A phenylalanine on one of the target's helices offers a binder an aromatic ring to pack against, with charged and polar side chains close by. The target is a Roadblock/LAMTOR2 domain-containing protein, possibly just one domain of it, and the binder is an antibody Fv.

Target sequence: MVAEALDRLHDRHPGCETLAFADLSTQMVLITNAKTTFRREGLDSLCAEAALAFGTDREPAIGDGAARTVFVATRDHLRIYLRSAHEPHDVLCCVCAHDTAIDFFLQDARACLETISHDV

Starting design: VH: EVQLVQSGAEVKKPGESLKISCKGSGYSSTDLLLGWVRQMPGKGLEWMGIIDLKNSDARYSPSFQGQVTISADKSITTAYLQWSSLKASDTAMYYCARGPGIQTPENLHWGQGTLVTVSS VL: DIVMTQTPLSSPVTLGQPASISCRSSQSLLALVGKYFLYWLQQRPGQPPRLLIYEISKRASGVPDRFSGSGAGTDFTLKISRVEAEDVGVYYCMQGTELPKTFGGGTKVEIK

This is the structural model for those sequences.
Amino acid sequence: MVAEALDRLHDRHPGCETLAFADLSTQMVLITNAKTTFRREGLDSLCAEAALAFGTDREPAIGDGAARTVFVATRDHLRIYLRSAHEPHDVLCCVCAHDTAIDFFLQDARACLETISHDV
Amino acid sequence: EVQLVQSGAEVKKPGESLKISCKGSGYSSTDLLLGWVRQMPGKGLEWMGIIDLKNSDARYSPSFQGQVTISADKSITTAYLQWSSLKASDTAMYYCARGPGIQTPENLHWGQGTLVTVSS
Amino acid sequence: DIVMTQTPLSSPVTLGQPASISCRSSQSLLALVGKYFLYWLQQRPGQPPRLLIYEISKRASGVPDRFSGSGAGTDFTLKISRVEAEDVGVYYCMQGTELPKTFGGGTKVEIK
């Protein structure tokens, strides 16, 4: 289940308060972790930012396989966007505390994304 | 200034247990990650695993999963590498290392090494 | 796991002459937009490793400018423009893009 996978990822990394699985082609958030405090407008903004970060079809600013992870640091949090290797329209949008152990989170988040991307 | 001080050299027999330590000082940042690296005599460097001192979450290279235990004591900024039953093939130099982190990629610091000799 | 392949295994060099060390990764090391977590380490005889180069081409503090790094994608190079006696040792590439972190097999630089 996608929702259960996102909740397990959040339980492992509670500083990552919002985890949203989204479709870049429709720019829609499909599902989030249960405990997210983000409202619909905020979720749409995350998805739009992911679409901007990854681009759509031209391979402009990225090398081979390279457009799979993007970081955006804000005053209040760290936004992390992950693109599926198998389904390039599938993304995971993450809102995390600035003190997140990035290497550990990315390992778990990439595994989660590929699992849920395979399911869909 | 980050310094990593490791415990002293060890001479052991096969089947004995061992726990070696790496104490850090000069930490000030959000990244409290310590790694362990093995170098067998005349061989290259092998990454064994890493631990987040904040929560004792340890991650292992597949070759070392189940072969060693990495643990920590946050209160004294110390990581440990532990064997329940040493083998002669565990004879090596063991280094601890801090970093590099995504936000501070230039910060990679090494301990002085702990030579472990396991012989009948 | 990302496999790092270094060549040559040994690089005997005349003092004052250049040396070049190659590292190839099994997948792209681009982790952030425009950033690579590719490192070069130096290990002098009897010493722990030391950071030389981070982010492909950036020299760590105190590293002489005769050391330079280059590359992109999966292919990376460390160059020493004029080898000095103190440069004897083993050089390793390392990736920090994902866990587990992995090293190349090492290249021994020695004076012939």
């Amino acid at each position: 289940m996608v929702a259960e996978a996102l909740d397990r990822l959040h339980d492992r990394h509670p500083g990552c308060e919002t985890l949203a699985f989204a479709d870049l082609s429709t720019q829609m958030v499909l599902i989030t972790n249960a405990k997210t405090t983000f409202r619909r407008e905020g979720l749409d903004s995350l998805c739009a930012e992911a679409a901007l970060a990854f681009g759509t079809d031209r391979e402009p600013a990225i090398g081979d396989g390279a457009a799979r992870t993007v970081f955006v640091a804000t005053r209040d949090h760290l936004r992390i966007y992950l693109r599926s290797a198998h389904e390039p329209h599938d993304v995971l949008c993450c809102v995390c505390a600035h003190d997140t152990a990035i290497d550990f989170f990315l390992q778990d988040a990439r595994a989660c994304l590929e699992t849920i991307s395979h399911d869909v | 200034e980050v310094q990593l001080v490791q415990s002293g050299a060890e001479v052991k027999k096969p089947g004995e247990s061992l726990k070696i330590s790496c104490k850090g000082s000069g930490y000030s940042s959000t990244d409290l990650l310590l790694g362990w690296v093995r170098q067998m005599p005349g061989k290259g460097l092998e990454w064994m695993g890493i631990i987040d001192l904040k929560n004792s979450d340890a991650r292992y290279s597949p070759s070392f999963q189940g072969q060693v235990t990495i643990s920590a004591d946050k209160s004294i900024t110390t990581a440990y590498l532990q064997w329940s039953s040493l083998k002669a093939s565990d004879t090596a130099m063991y280094y601890c290392a801090r970093g590099p982190g995504i936000q501070t990629p230039e910060n990679l610091h090494w301990g002085q090494g702990t030579l472990v000799t396991v012989s009948s | 796991d990302i496999v790092m392949t270094q060549t040559p295994l040994s690089s005997p060099v005349t003092l004052g002459q250049p040396a070049s060390i190659s590292c190839r990764s099994s997948q792209s090391l681009l982790a952030l937009v425009g950033k690579y977590f590719l490192y070069w380490l130096q290990q002098r005889p009897g010493q722990p490793p030391r950071l030389l180069i981070y982010e492909i081409s950036k020299r760590a503090s105190g590293v002489p400018d005769r050391f330079s790094g280059s590359g992109a994608g999966t292919d990376f190079t460390l160059k020493i423009s004029r080898v000095e006696a103190e440069d004897v040792g083993v050089y390793y590439c390392m990736q920090g893009t994902e866990l587990p972190k992995t090293f190349g097999g090492g290249t021994k630089v020695e004076i012939k």

All structures and outcomes here are predictions, with no laboratory measurement behind them. Binder residues are marked heavy or light and numbered sequentially along each chain. Unmarked residues, such as that phenylalanine, Phe104, belong to the target.

## Light V33L

Light Val33 in CDR-L1 rests against the target's Val70. What happens when V33L lengthens the side chain?

Predicted binding is unchanged, and the starting design remains the running best. The leucine finds no lasting partner, while light Leu30 picks up contact with Asp64. Either the Val70 contact is worth little or the new packing makes up for it.

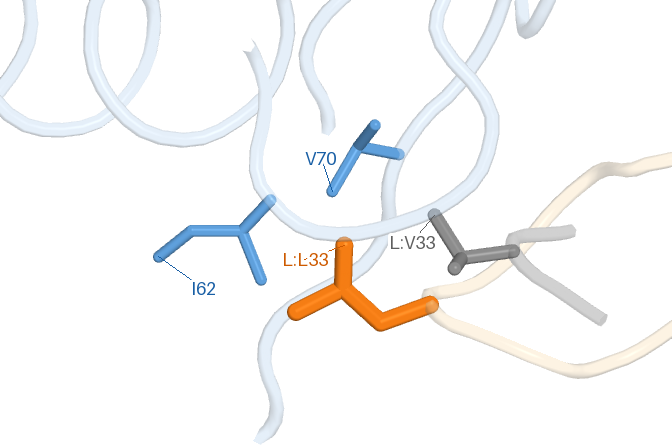
Light V33L is shown near the target's Ile62 and Val70, with the old side chain gray, the new one orange and target residues blue. Dashes in these pictures mark polar contacts in a single prediction; the discussion ignores those that don't recur across predictions.

## Heavy I51L

Heavy Ile51 in CDR-H2 only grazes Phe104. Does moving its branch point with I51L make a difference?

The design ranks about level with the running best and is set aside. Leucine grazes the ring just as isoleucine does. Elsewhere, heavy Lys54 gains a salt bridge to Asp99 and heavy Ile102 a backbone hydrogen bond to Asp103, with no evident benefit.

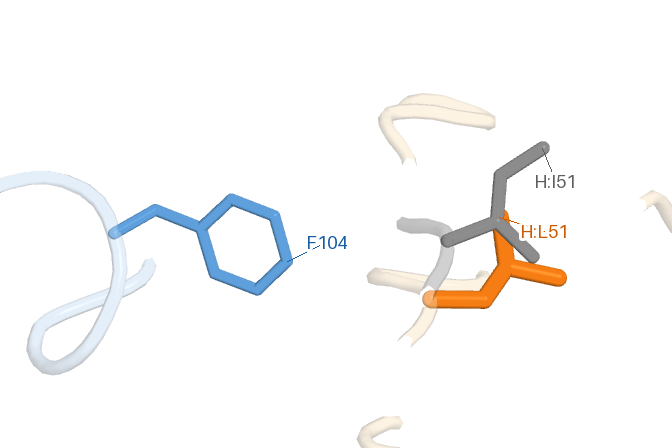
Heavy I51L is shown beside the target's Phe104.

## Light S28G

In CDR-L1, light Ser28 hydrogen-bonds to the backbone of Asp64. What follows when S28G removes its side chain?

The modelled interaction holds steady, and serine stays. The glycine forms a backbone-to-backbone hydrogen bond with Gly65, light Gln27 bonds to Arg68 and light Leu32 meets Val72, while light Leu99 loses Phe104. The binder appears to trade one set of contacts for another of similar worth.

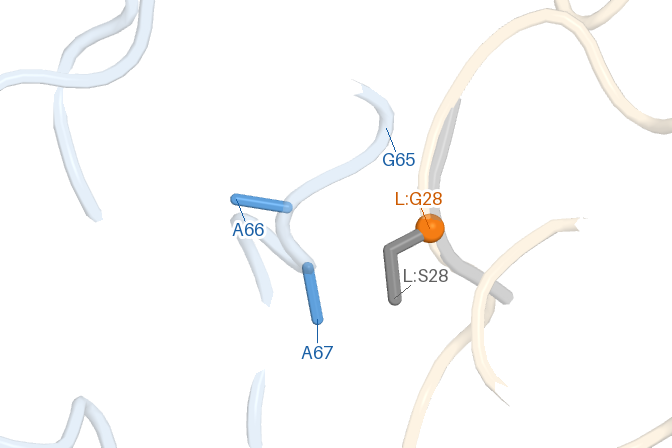
Light S28G is shown with the target's Gly65, Ala66 and Ala67, the old binder laid onto the new pose.

## Light L99F

Light Leu99 in CDR-L3 nestles against Asp103, Phe104 and Gln107. How does the larger, aromatic side chain of L99F fare there?

This design is expected to be a weaker binder, so leucine stays. The new ring keeps contact with Gln107 but loses Asp103 and Phe104. A rigid, flat side chain probably fits this part of the helix less well than a branched one, even with another aromatic ring nearby.

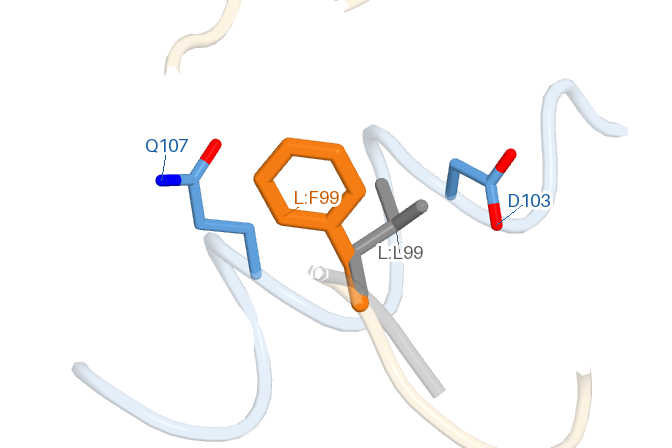
Light L99F is shown with the target's Asp103 and Gln107, the old binder laid onto the new pose.

## Light L30M

Light Leu30 in CDR-L1 lies against Ala66 in a target loop. What does the more flexible, unbranched side chain of L30M do?

The predicted effect is neutral, and the mutation is not kept. Methionine gives up Ala66 and only brushes Ala67, which suggests that little depends on this particular contact.

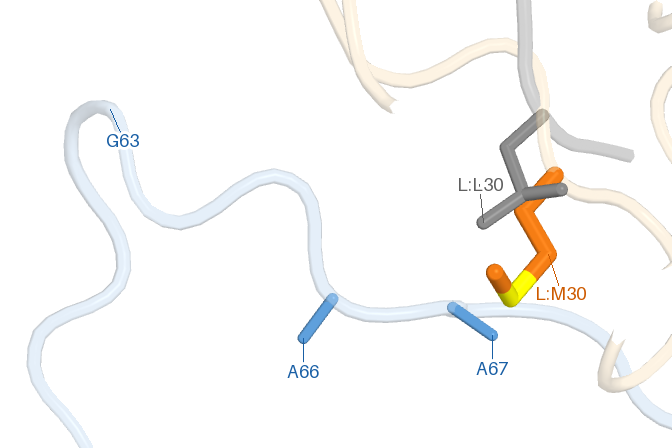
Light L30M is shown near the target's Gly63, Ala66 and Ala67.

## Heavy R59L

Heavy Arg59 in CDR-H2 lies against Phe104, hydrogen-bonds to Gln107 and forms a salt bridge with Asp108, but it also sits near the positive charge of Arg12. What happens when R59L makes it uncharged and hydrophobic?

The design ranks far lower, and the running best stands. No reliable bound arrangement emerges, so the leucine's contacts cannot be described. Leucine can form neither the hydrogen bond nor the salt bridge, and that loss likely outweighs any relief from repulsion by Arg12.

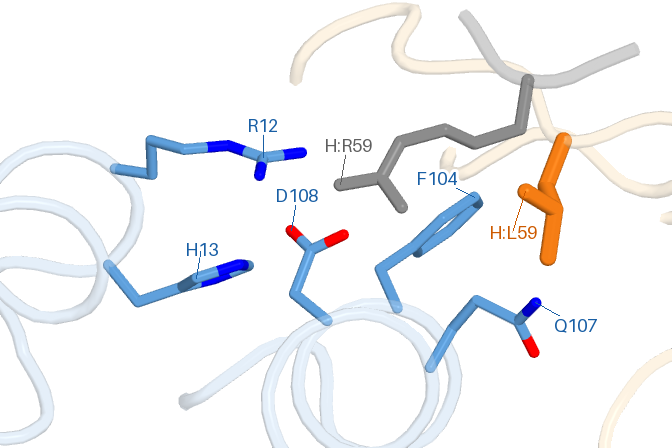
Heavy R59L is shown among the target's Arg12, His13, Phe104, Gln107 and Asp108.

## Heavy L32R

Heavy Leu32 in CDR-H1 has no consistent contact with the target. What comes of L32R, which puts a long, positively charged side chain there?

Predicted binding is improved, and this design becomes the running best. The arginine hydrogen-bonds to the backbone of Asp99 and lies against Ala101. Around it, heavy Leu33 meets Asp103, heavy Lys54 forms a salt bridge with Asp99 and heavy Ile102 makes a backbone hydrogen bond to Asp103, although heavy Asp57 loses its salt bridge to Arg12.

Arginine's reach and hydrogen-bond donors probably let an idle position engage this acidic loop. The same heavy Lys54 and heavy Ile102 bonds appear with heavy I51L to no effect, which points toward the arginine's own contacts as the cause.

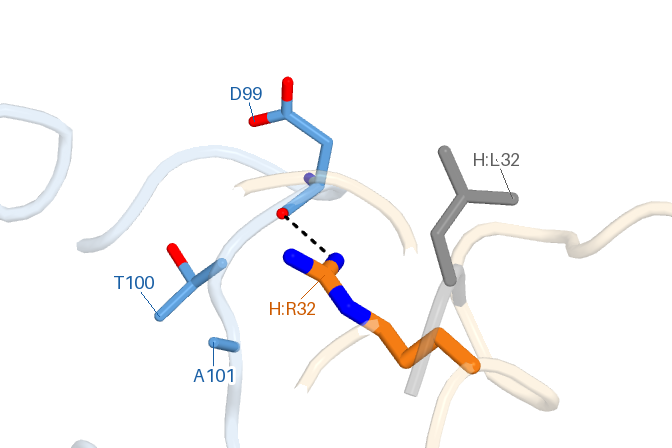
Heavy L32R is shown with the target's Asp99, Thr100 and Ala101.

## Heavy T104E

Heavy Thr104 in CDR-H3 has no regular partner on the target. With heavy L32R in place, does adding a negative charge through T104E matter?

The ranking hardly moves, and threonine stays. Glutamate finds no partner either. Heavy Ile102 loses its packing against the target's Ile102, and light Leu99 loses Phe104, but neither shift registers in the outcome.

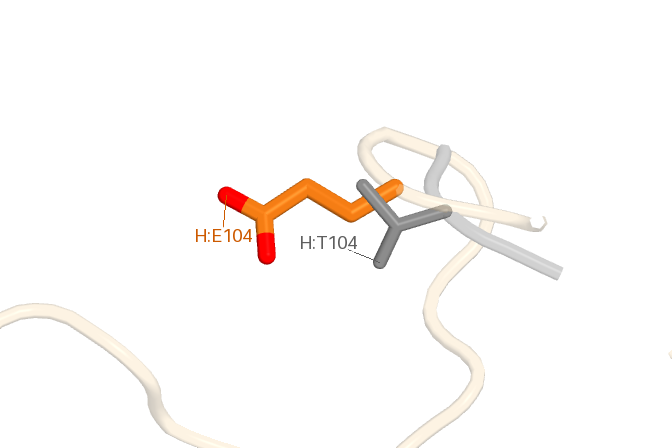
Heavy T104E is shown with no target residue close enough to be drawn.

## Heavy R59I

Can the beta-branched isoleucine of R59I stand in for heavy Arg59, which sits near Arg12 and engages Phe104, Gln107 and Asp108?

Predicted binding is sharply reduced, and arginine is retained. As with leucine, the binder cannot be placed on the target with confidence. The shared result suggests that a purely hydrophobic side chain, however it branches, cannot replace the polar bonds made here.

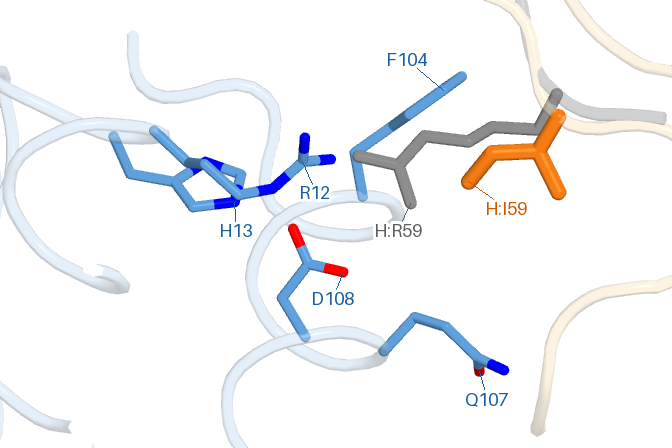
Heavy R59I is shown among the target's Arg12, His13, Phe104, Gln107 and Asp108.

## Light T97L

Light Thr97 in CDR-L3 makes no sustained contact with the target. What is the effect of T97L, which swaps a small polar residue for a larger hydrophobic one?

The modelled interaction gets stronger, and the running best now carries heavy L32R + light T97L. The leucine reaches Thr69. In CDR-L1, light Ser28 settles against Gly65 and light Ala31 against Phe71, while light Val33 lets go of Val70. The gain plausibly comes from added packing along the target's strand, both directly and through the neighbouring binder loop.

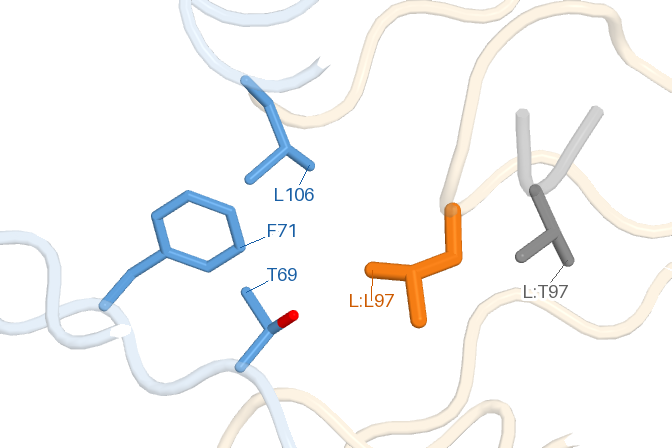
Light T97L is shown with the target's Thr69, Phe71 and Leu106.

## Heavy R59S

Heavy Arg59 touches Phe104 and bonds to Gln107 and Asp108, with Arg12 close by. How does the small, polar serine of R59S manage in its place?

The predicted effect is negative, so the running best is unaltered. Serine still touches Phe104 and hydrogen-bonds to Gln107, and light Ser28 gains a backbone-to-backbone bond with Asp64, but the Asp108 salt bridge is gone. That loss probably explains the drop. The surviving Gln107 bond may be why the drop is milder than with leucine or isoleucine, though each is tested in a different background.

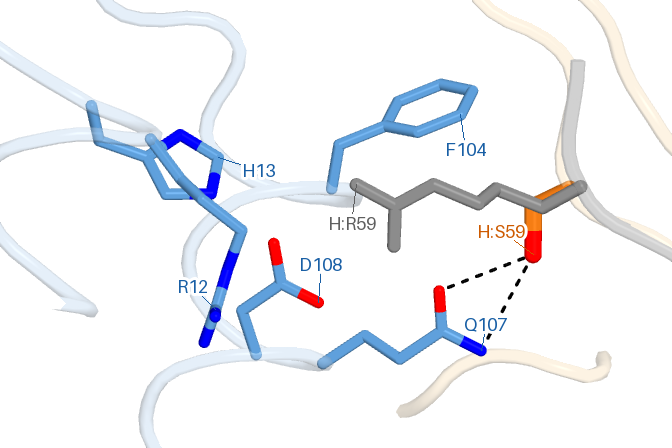
Heavy R59S is shown among the target's Arg12, His13, Phe104, Gln107 and Asp108.

## Heavy P100N

Heavy Pro100 in CDR-H3 makes only glancing contact with Asp103. What happens when P100N replaces its ring with a polar amide?

The design ranks lower and is dropped. Asparagine touches Asp103 just as lightly, so the contacts at this position do not explain the result. Heavy Arg32 does lose its packing against Ala101, hinting that proline's restricted backbone helps hold the neighbouring loops in shape.

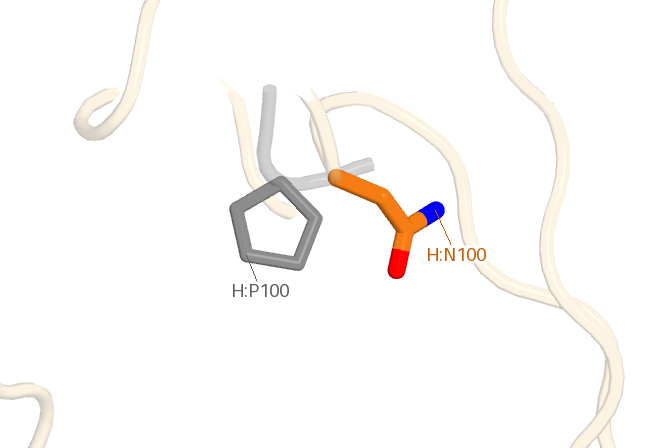
Heavy P100N is shown with no target residue near enough to be drawn.

## Light V33P

In the running best, light Val33 has no stable contact with the target. What does V33P do by constraining the backbone of CDR-L1?

This design is expected to be a stronger binder, and light V33P joins the running best. Proline itself only skims Phe71, but light Ala31 now meets Thr69, and light Leu32 rests against Ala67 and forms a backbone-to-backbone hydrogen bond with Thr69. Proline likely favors a loop shape that pairs with the target's strand. Leucine, neutral at this position in the starting design, would impose no such constraint.

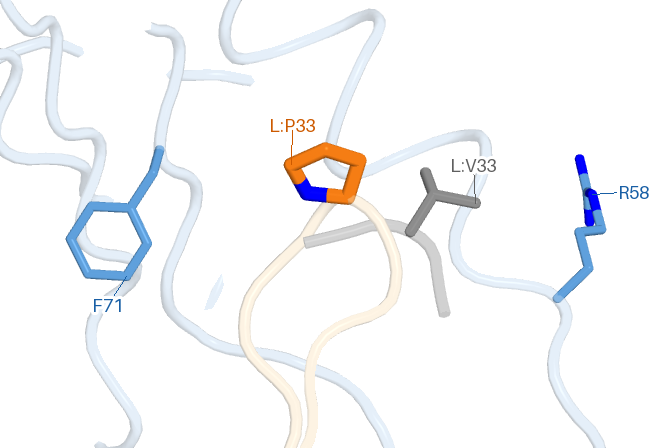
Light V33P is shown with the target's Arg58 and Phe71.

## Heavy D57G

In the current running best, heavy Asp57 in CDR-H2 again forms a salt bridge with Arg12, and it leans on Phe104. What follows when D57G removes the side chain?

Predicted binding is essentially unchanged, and aspartate stays. Glycine has no salt bridge and only faint contact with Phe104. The pairing with Arg12 seems to contribute little, in keeping with the way it comes and goes between designs.

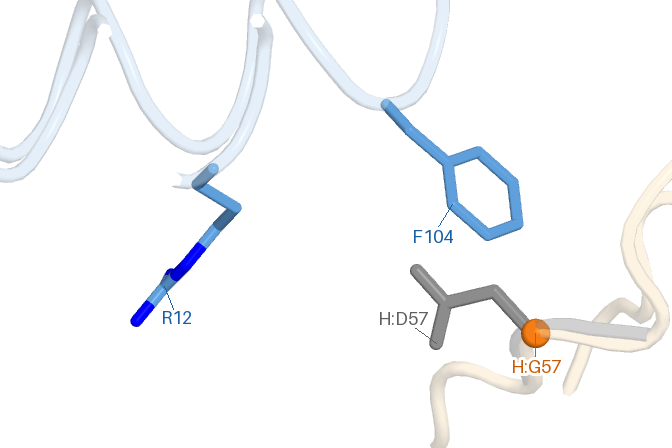
Heavy D57G is shown with the target's Arg12 and Phe104.

## Heavy D57N

What if heavy Asp57, paired with Arg12 and touching Phe104, keeps its shape but loses its charge through D57N?

The design ranks alongside the running best and does not replace it. Asparagine preserves the Phe104 packing without the salt bridge. Together with the glycine result, this suggests that the position needs no negative charge.

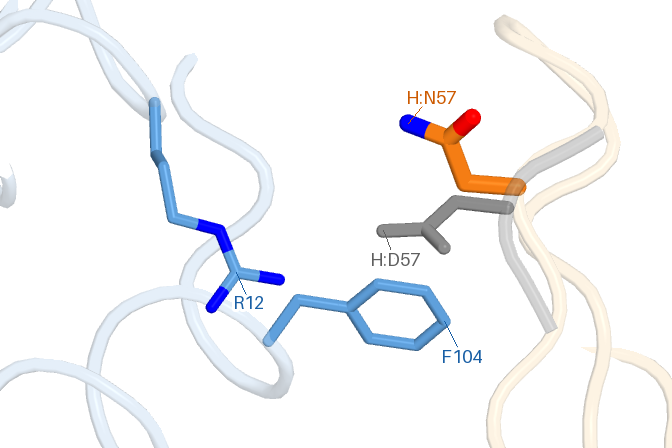
Heavy D57N is shown beside the target's Arg12 and Phe104.

## The overall best

The best design carries heavy L32R + light V33P + light T97L. It ranks far higher than the start, and its interface is predicted with confidence.

Final design: VH: EVQLVQSGAEVKKPGESLKISCKGSGYSSTDRLLGWVRQMPGKGLEWMGIIDLKNSDARYSPSFQGQVTISADKSITTAYLQWSSLKASDTAMYYCARGPGIQTPENLHWGQGTLVTVSS VL: DIVMTQTPLSSPVTLGQPASISCRSSQSLLALPGKYFLYWLQQRPGQPPRLLIYEISKRASGVPDRFSGSGAGTDFTLKISRVEAEDVGVYYCMQGLELPKTFGGGTKVEIK

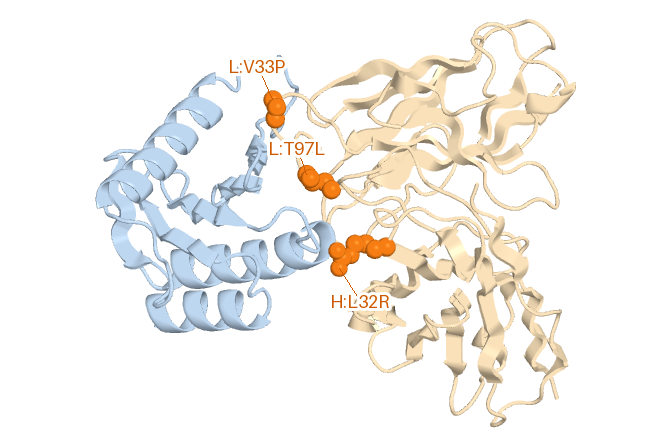
The whole final complex is shown with the target pale blue, the binder pale orange and the side chains that differ from the start as orange spheres.

## What does this target want from a binder?

The predictions favor a binder that surrounds Phe104 and bonds to its polar neighbours. Heavy Leu33, heavy Ile50, heavy Asp52, heavy Asp57, heavy Arg59 and light Leu99 all meet that residue. Heavy position 59 is the most sensitive one tested and prefers arginine, which reaches both Gln107 and Asp108. Light position 99 prefers leucine to phenylalanine, and an arginine at heavy position 32 extends the interface to the Asp99 backbone and Ala101. Heavy Ile102 spans Phe71 and the helix, and light Glu98 pairs with Arg68 and Arg110, though neither position is varied here.

Along the strand from Thr69 to Phe71, the predictions favor hydrophobic packing and backbone pairing, with light Leu32 bonding to both residues in the final design. Proline is preferred at light position 33 and heavy position 100, probably for loop shape. Leucine is preferred over threonine at light position 97, although its Thr69 contact is not among those seen in the final complex.

The changes to avoid, by these predictions, are a hydrophobic or short side chain in place of heavy Arg59, a bulky ring at light position 99 and the loss of heavy Pro100. The substitutions tried at heavy positions 51, 57 and 104 and light positions 28 and 30 are tolerated but bring no predicted gain.